The target was an ATP-cone domain-containing protein from the Microgenomates group, possibly a single domain of it: MDIKVVKRNGKIETFDPEKIIRVLKAAGLDQVEAEKLTAKIINWLNERAKSQVTSLQIRDRVIIEIQKVDRVAAERFISYEKYKDKNYEVNY

The starting design was a minibinder of 63 residues: NIPGETEDEREDREMERYLAELRKEILRRKRAAAGGGPLSPEQMERFEERFEKFRPEFIEEFS

Folding the sequences together gives this model.
């Protein structure tokens, strides 16, 4: 993984999936859940095919993936308005 | 609406919004893992302690 993370203060760090895993475990996810979510972040980064990402963009994606993973039985239908706002902000 | 808010203050407020959303999602996951009912007062206290330790780590990592 050779992606660089641009911090809010402008500093640049090498993307480190262990940092994401550590934060997710601190939030209460177990190791397996944290690894699965981090893998989804990595897949998203690879799909972007860009050498840089901001830490704020990673934050936004972590929240999105956490919300997706909770599909408690048939009760997955979160308010469409939350997803609708995210979907409609994508532009060419 | 916060007139005169700096960009840093706006971003700090946005970070707090994300933390509030994350808190709700983690609680929802914990309730689902416990069978869907509300958490006991003891479980809530433990969650609150853990979440408060997590907040500064999230802010540092995602600033």
């Amino acid at each position: 993984m050779d992606i660089k993370v641009v911090k809010r203060n402008g500093k640049i760090e090498t993307f480190d999936p262990e940092k994401i895993i550590r934060v997710l475990k601190a939030a209460g996810l177990d190791q397996v859940e944290a690894e699965k979510l981090t893998a989804k972040i990595i897949n998203w980064l690879n799909e972007r095919a860009k050498s840089q990402v901001t830490s704020l963009q990673i934050r936004d994606r972590v929240i999105i993936e956490i919300q997706k993973v909770d599909r408690v039985a048939a009760e997955r239908f979160i308010s469409y308005e939350k997803y609708k706002d995210k979907n409609y902000e994508v532009n060419y | 609406n916060i007139p005169g808010e700096t960009e840093d203050e706006r971003e700090d407020r946005e970070m707090e919004r994300y933390l509030a959303e994350l808190r709700k999602e983690i609680l929802r996951r914990k309730r689902a893992a416990a069978g869907g009912g509300p958490l006991s007062p003891e479980q809530m206290e433990r969650f609150e302690e853990r979440f408060e330790k997590f907040r500064p780590e999230f802010i540092e990592e995602f600033s």

The site lay mostly along the target's helices. In the middle were the target's nonpolar Ile20, Val23, Ala27, Val62, Ile63 and Ile66, with Lys7, Arg8 and Arg59 toward one end and Asp70 toward the other. The binder met this surface with two helices. Every structure and binding effect I describe was computed, and none was measured.

We begin with Glu60Tyr, in the binder's second helix, where the glutamate made a backbone hydrogen bond to target Lys7. With this swap, the binder's predicted hold on the target loosened against the baseline, meaning the best design so far. The variant could not be placed reliably on the target, so there were no contacts to explain the loss, and the swap was dropped.

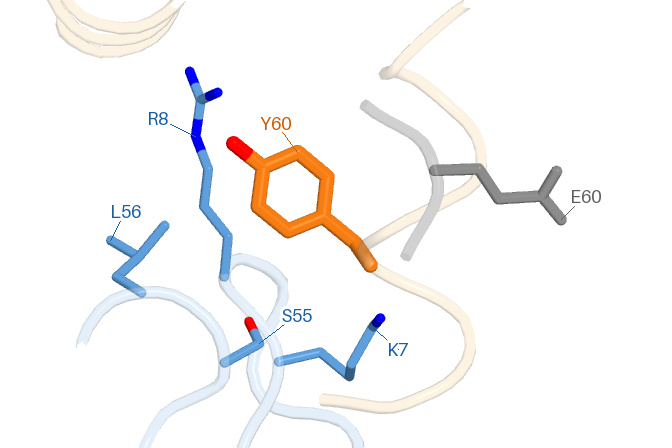
Glu60Tyr laid onto the earlier design's pose, with the old side chain gray, the new one orange, and target Lys7, Arg8, Ser55 and Leu56 blue. Only one of the repeated predictions is pictured each time, with dashes for its possible hydrogen bonds; the text follows the consensus of the predictions, so the two can differ.

The second trial, Lys24Ile, changed a first-helix residue that had no lasting contact with the target. For the binder carrying it, the modelled association was favored over the baseline. The isoleucine found no steady partner either, and binder Leu22 lost touch with target Ile66, so the contacts left the gain unexplained. Ile24 was carried forward.

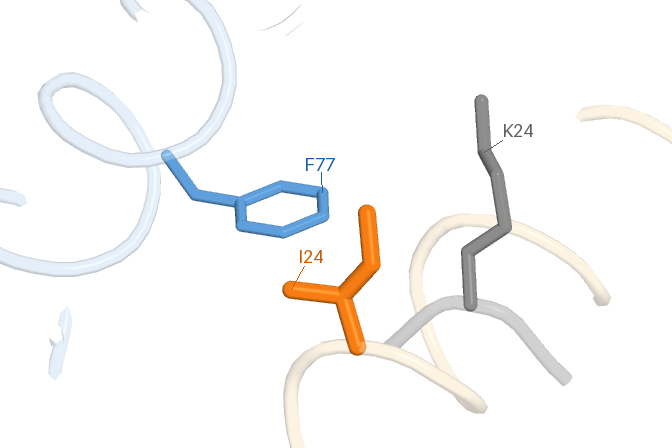
Lys24Ile, shown with target Phe77.

Next came Tyr18Ile. This first-helix tyrosine lay against target Arg59 and Ile63 and hydrogen-bonded to target Asp60. The variant's predicted grip neither tightened nor loosened. Isoleucine gave up the hydrogen bond but still touched Arg59 and Ile63, which suggested that the bond contributed little on balance. As with every tie, the baseline stayed as it was.

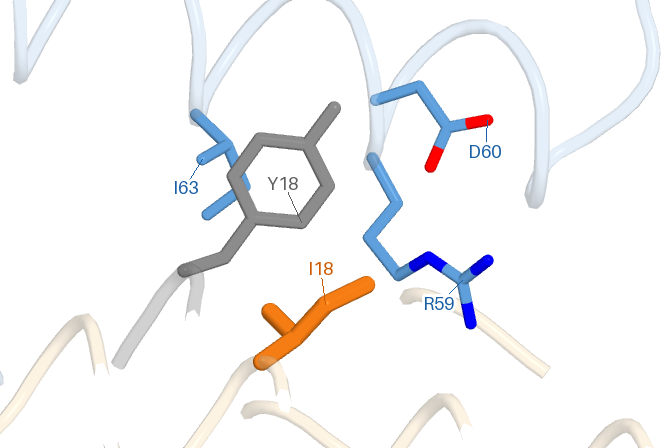
Tyr18Ile beside target Arg59, Asp60 and Ile63.

Tyr18Asp replaced the same tyrosine, with the same partners, by a short acid. The computed effect on binding was neutral. The aspartate formed a salt bridge with target Arg59, but it sat near the negative charge of target Asp60, and binder Glu11 lost its own bridge to Arg59. Those gains and costs may have cancelled.

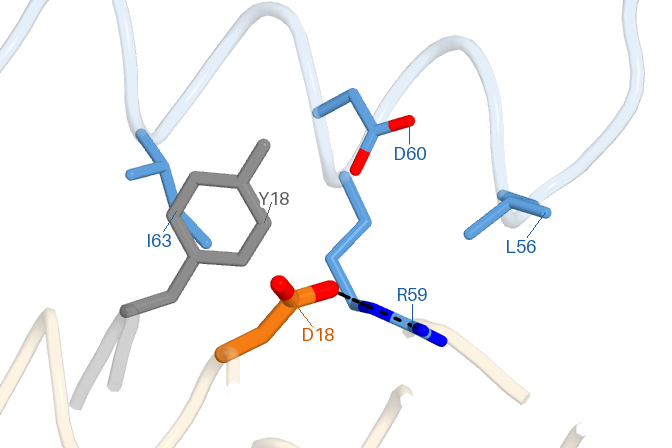
Tyr18Asp among target Leu56, Arg59, Asp60 and Ile63.

Farther along that helix was Glu25Phe, at a glutamate that sat close to target Asp70. With this swap, the modelled hold tightened. The ring settled against target Leu29, Ile66, Val69 and Asp70, and binder Leu22 regained its contact with Ile66. The swap probably did two jobs at once, removing a repulsion between acids and covering a largely nonpolar patch. Phe25 joined the baseline.

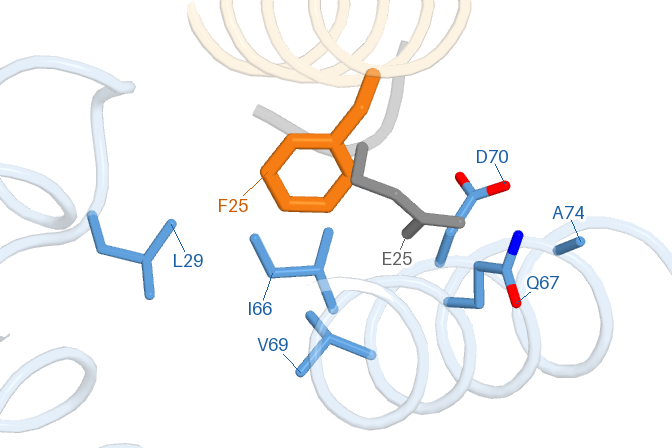
Glu25Phe with target Leu29, Ile66, Val69 and Asp70.

One position over, Ile26Met changed a residue that rested on target Ala27. For this binder, association was predicted to be favored over the baseline. Methionine touched the same alanine, so no new partner accounted for the gain. Perhaps its flexible, unbranched chain fitted better, or suited the helix better than isoleucine, which branches close to the backbone. Met26 was kept.

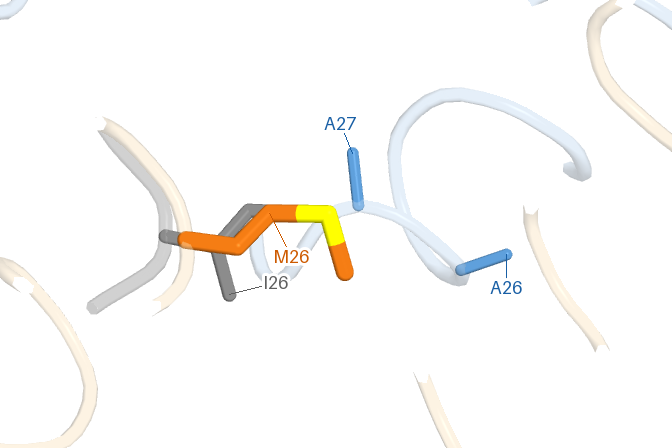
Ile26Met next to target Ala26 and Ala27.

The seventh trial, Arg29Met/Arg50Phe, changed an arginine in each binder helix. Arg29 had a salt bridge with target Glu33, and Arg50 hydrogen-bonded to the backbone of target Ala26. The variant's predicted grip loosened sharply. Met29 now touched target Gly28 and Phe50 touched Ala26, but both polar links were gone. The binder also shifted, parting its Phe54 from target Ala27 and its Glu61 from target Val23. The arginines may have helped to position the helices, although neither swap could be blamed alone. Both were discarded.

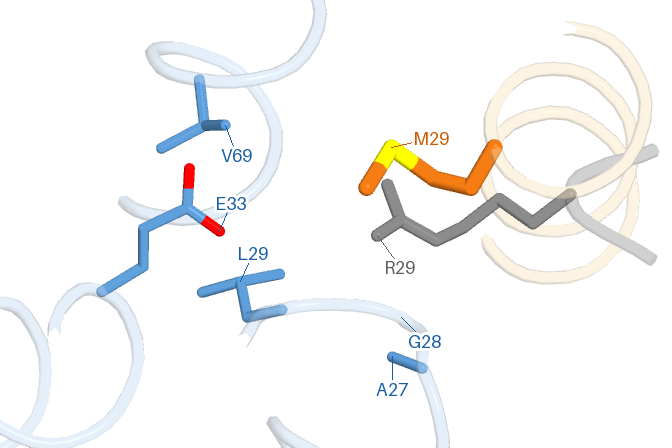
Arg29Met with target Ala27, Gly28, Leu29, Glu33 and Val69.

Asp8Asn took us to the beginning of the first helix, where the aspartate met target Arg8 through a salt bridge and a backbone hydrogen bond. The swap was computed to be neutral for binding. Asparagine preserved the backbone bond and replaced the bridge with a hydrogen bond, apparently an adequate substitute.

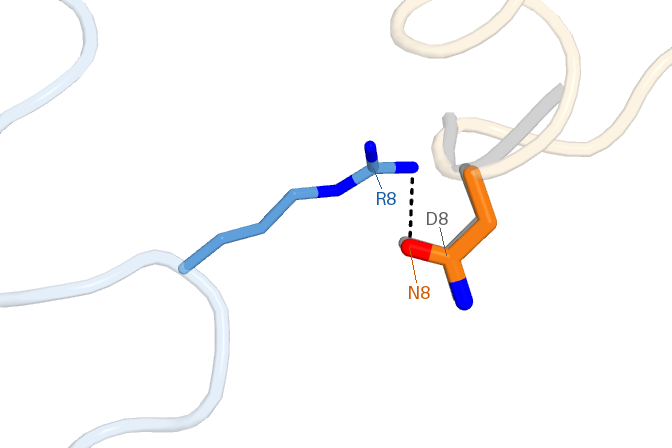
Binder Asp8Asn beside target Arg8.

At the binder's tail came Ser63Glu. The serine made backbone hydrogen bonds with target Arg8 and Ser55. With glutamate there, the expected hold was unchanged. Both bonds survived, presumably because bonds made by the main chain depend little on which side chain is attached.

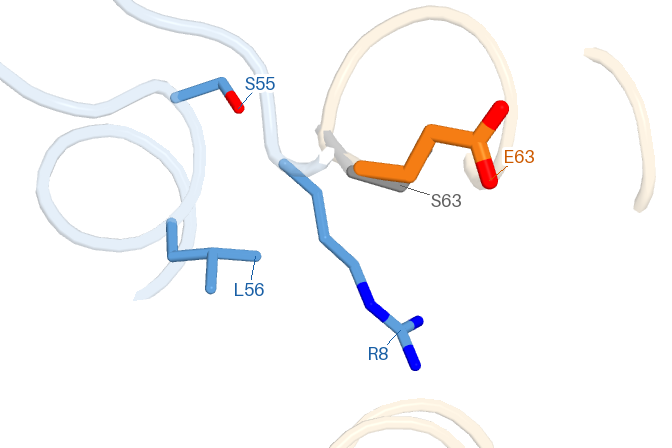
Ser63Glu with target Arg8, Ser55 and Leu56.

Glu21Arg reversed a charge in the first helix, where the glutamate only grazed target Ile63 and Gln67. The predicted association was on par with the baseline. Arginine merely brushed Gln67, so it seemed that neither charged residue engaged the target enough to matter.

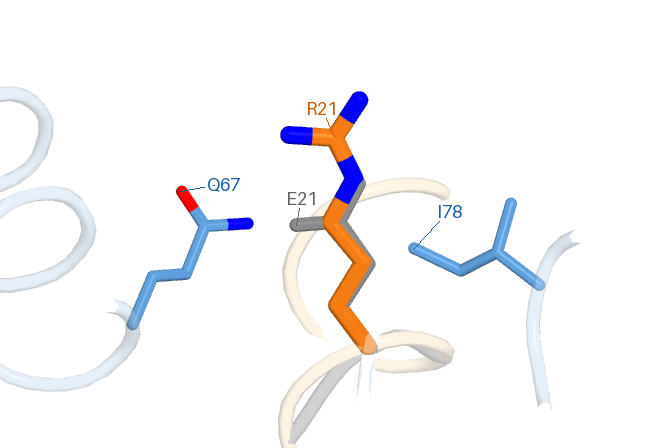
Glu21Arg with target Gln67 and Ile78, the old binder laid onto the new pose.

Then came Glu61Ile, in the second helix. The glutamate lay along target Lys19, Ile20 and Val23 and made a backbone hydrogen bond to target Lys7. The variant's modelled grip was neither tighter nor looser. Isoleucine retained all of this except the Ile20 contact, while binder Glu57 gained a salt bridge with target Arg22. The charge at position 61 thus appeared dispensable.

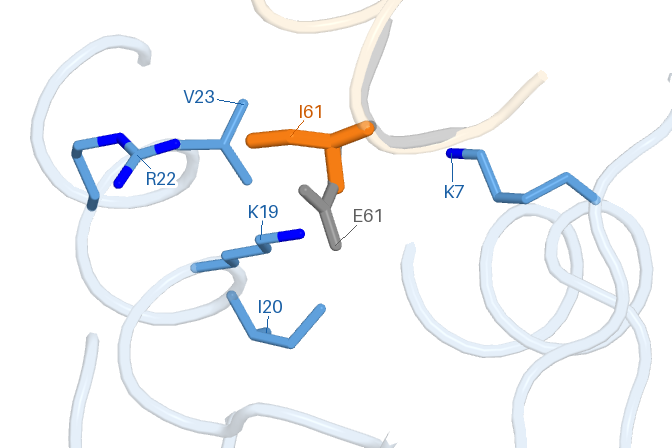
Glu61Ile among target Lys7, Lys19, Ile20, Arg22 and Val23.

Phe62Trp enlarged the neighboring ring, which nestled among target Ile20, Val23, Ile58, Arg59 and Val62. The predicted effect was unfavorable for binding. Tryptophan reached most of the same residues but lost Val62. A likely reading is that the bulkier ring could not seat itself as well in a pocket that fitted phenylalanine. Phe62 stayed.

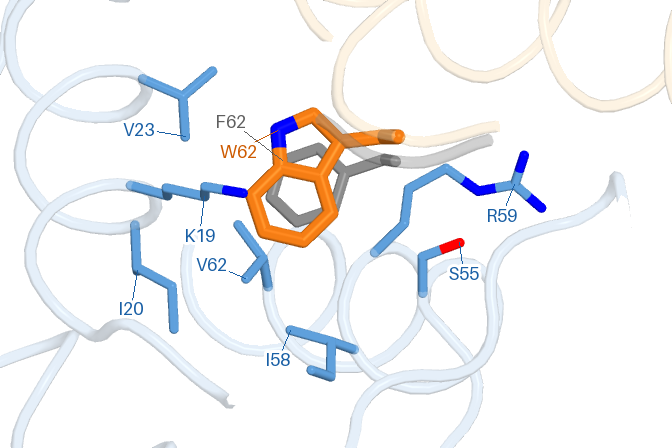
Phe62Trp with target Ile20, Val23, Ile58, Arg59 and Val62.

Leu22Val shortened a first-helix side chain that leaned on target Ile63 and Ile66. With valine, the computed hold stayed the same. The smaller residue only skimmed target Ala27 and Ile63, but binder Phe54 now reached target Val23, and binder Phe58 reached Ile63. Those rings may have made up the difference.

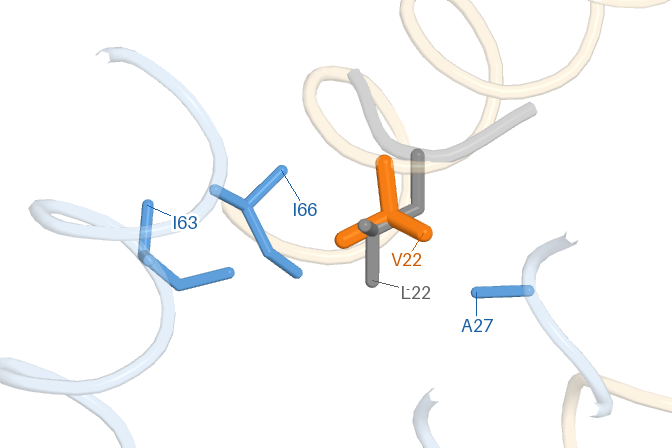
Leu22Val near target Ala27, Ile63 and Ile66.

Tyr18Trp brought us back to the tyrosine lying against target Arg59, Asp60 and Ile63, with its hydrogen bond to Asp60. For this binder, the modelled association matched the baseline. Tryptophan contacted just Arg59 and Ile63, as isoleucine had, so extra bulk seemed to offer nothing here.

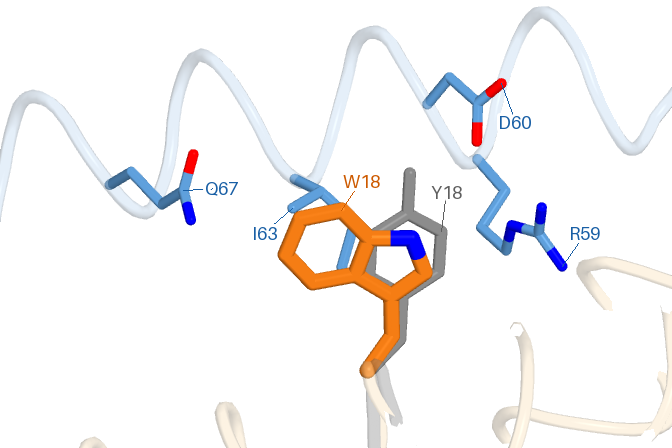
Tyr18Trp with target Arg59, Asp60, Ile63 and Gln67.

Glu11Asp trimmed a first-helix acid that touched target Arg8 and Leu56 and formed a salt bridge with target Arg59. The variant's expected grip did not change. Aspartate kept the first two contacts and moved its bridge to Arg8, apparently an even trade of one arginine for another.

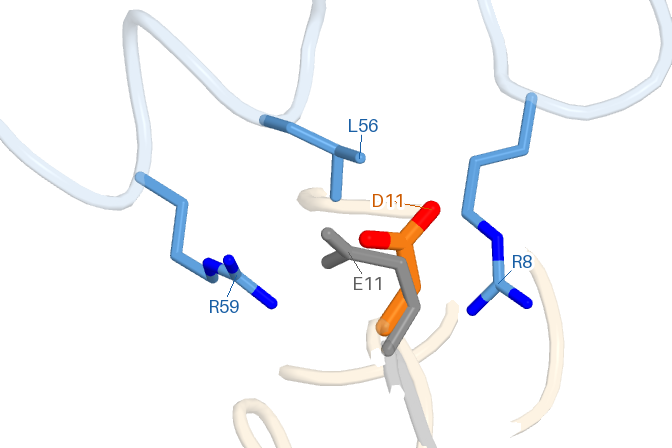
Glu11Asp beside target Arg8, Leu56 and Arg59.

Glu57Asp made the same change in the second helix, at a residue in only glancing contact with target Val23 and Ala26. The swap came out neutral for predicted binding. The aspartate had no persistent partner, and binder Arg29 picked up a hydrogen bond to the backbone of target Gly28. There was probably little to lose at position 57.

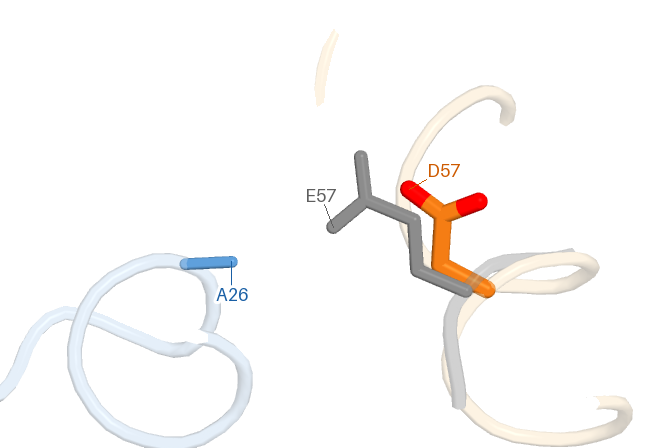
Glu57Asp, shown with target Ala26.

Tyr18Asp/Ser63Gln changed both the tyrosine facing target Arg59, Asp60 and Ile63 and the serine bonded to target Arg8 and Ser55. With this pair, the predicted hold was unchanged. Asp18 again took over the Arg59 salt bridge from binder Glu11 while sitting near Asp60. Gln63 kept the backbone bonds and also rested against Arg8. The result fitted the tolerance that both positions had already shown.

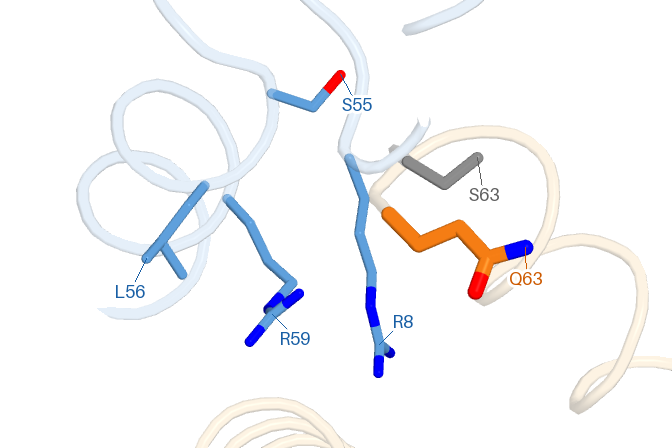
Ser63Gln with target Arg8, Ser55, Leu56 and Arg59.

Tyr18Leu/Glu21Phe changed that same tyrosine together with the glutamate a helical turn away, which only brushed target Ile63 and Gln67. For the binder carrying both, the computed association was favored over the baseline. Leu18 touched target Arg59 and Ile63, while Phe21 spread across target Ile63, Ile66, Gln67, Ala73, Ala74 and Phe77. Nearby, binder Arg17 gained a salt bridge with target Glu81, and binder Ile24 met target Ala73 and Arg76. Since the other swaps at 18 had been neutral, as had arginine at 21, burial of the new ring was a plausible explanation, but no variant separated the two swaps. Both were carried forward.

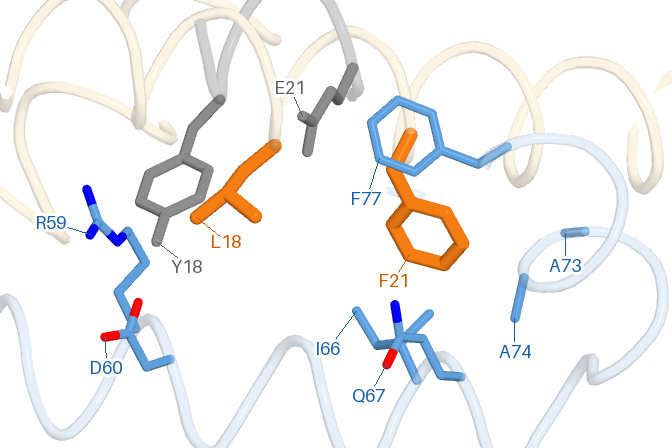
Tyr18Leu/Glu21Phe with target Arg59, Asp60, Ile66, Gln67, Ala73, Ala74 and Phe77.

That design, carrying Tyr18Leu/Glu21Phe/Lys24Ile/Glu25Phe/Ile26Met, was the best of the series and was predicted to bind far better than the start. Its sequence was: NIPGETEDEREDREMERLLAFLRIFMLRRKRAAAGGGPLSPEQMERFEERFEKFRPEFIEEFS

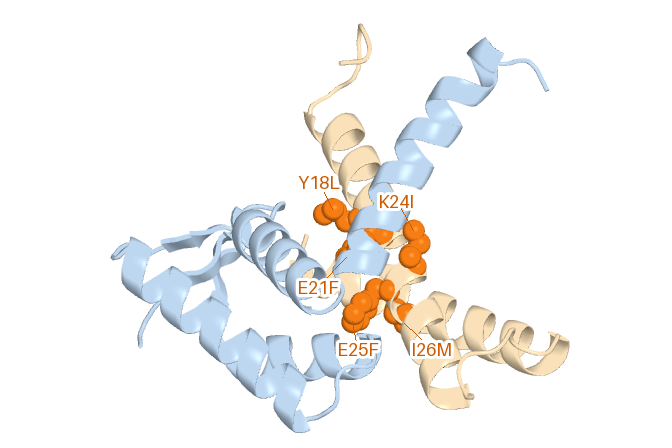
The whole final complex, with the target pale blue, the binder pale orange and the side chains that differ from the start as orange spheres.

So what did this target want from a binder? The predictions favored a nonpolar face on the first helix, with phenylalanines at 21 and 25 covering the target's surface from Leu29 across Ile66 to Phe77, the ring at 21 having been tested only alongside Leu18. They also favored isoleucine at 24 and methionine at 26, for less certain reasons, and phenylalanine at 62 in the pocket by target Ile20 and Val62.

Around that core, the favored design kept its polar links: acids at binder positions 8, 11 and 12 facing target Arg8 and Arg59, arginines at 29 and 50, and backbone hydrogen bonds from the tail. Binder positions 8, 11, 18, 22, 57, 61 and 63 tolerated the swaps tried there. What the predictions advised against was an acid at 25 beside target Asp70, tyrosine at 60, tryptophan at 62 and, most strongly, replacing the arginines at 29 and 50 together with nonpolar residues.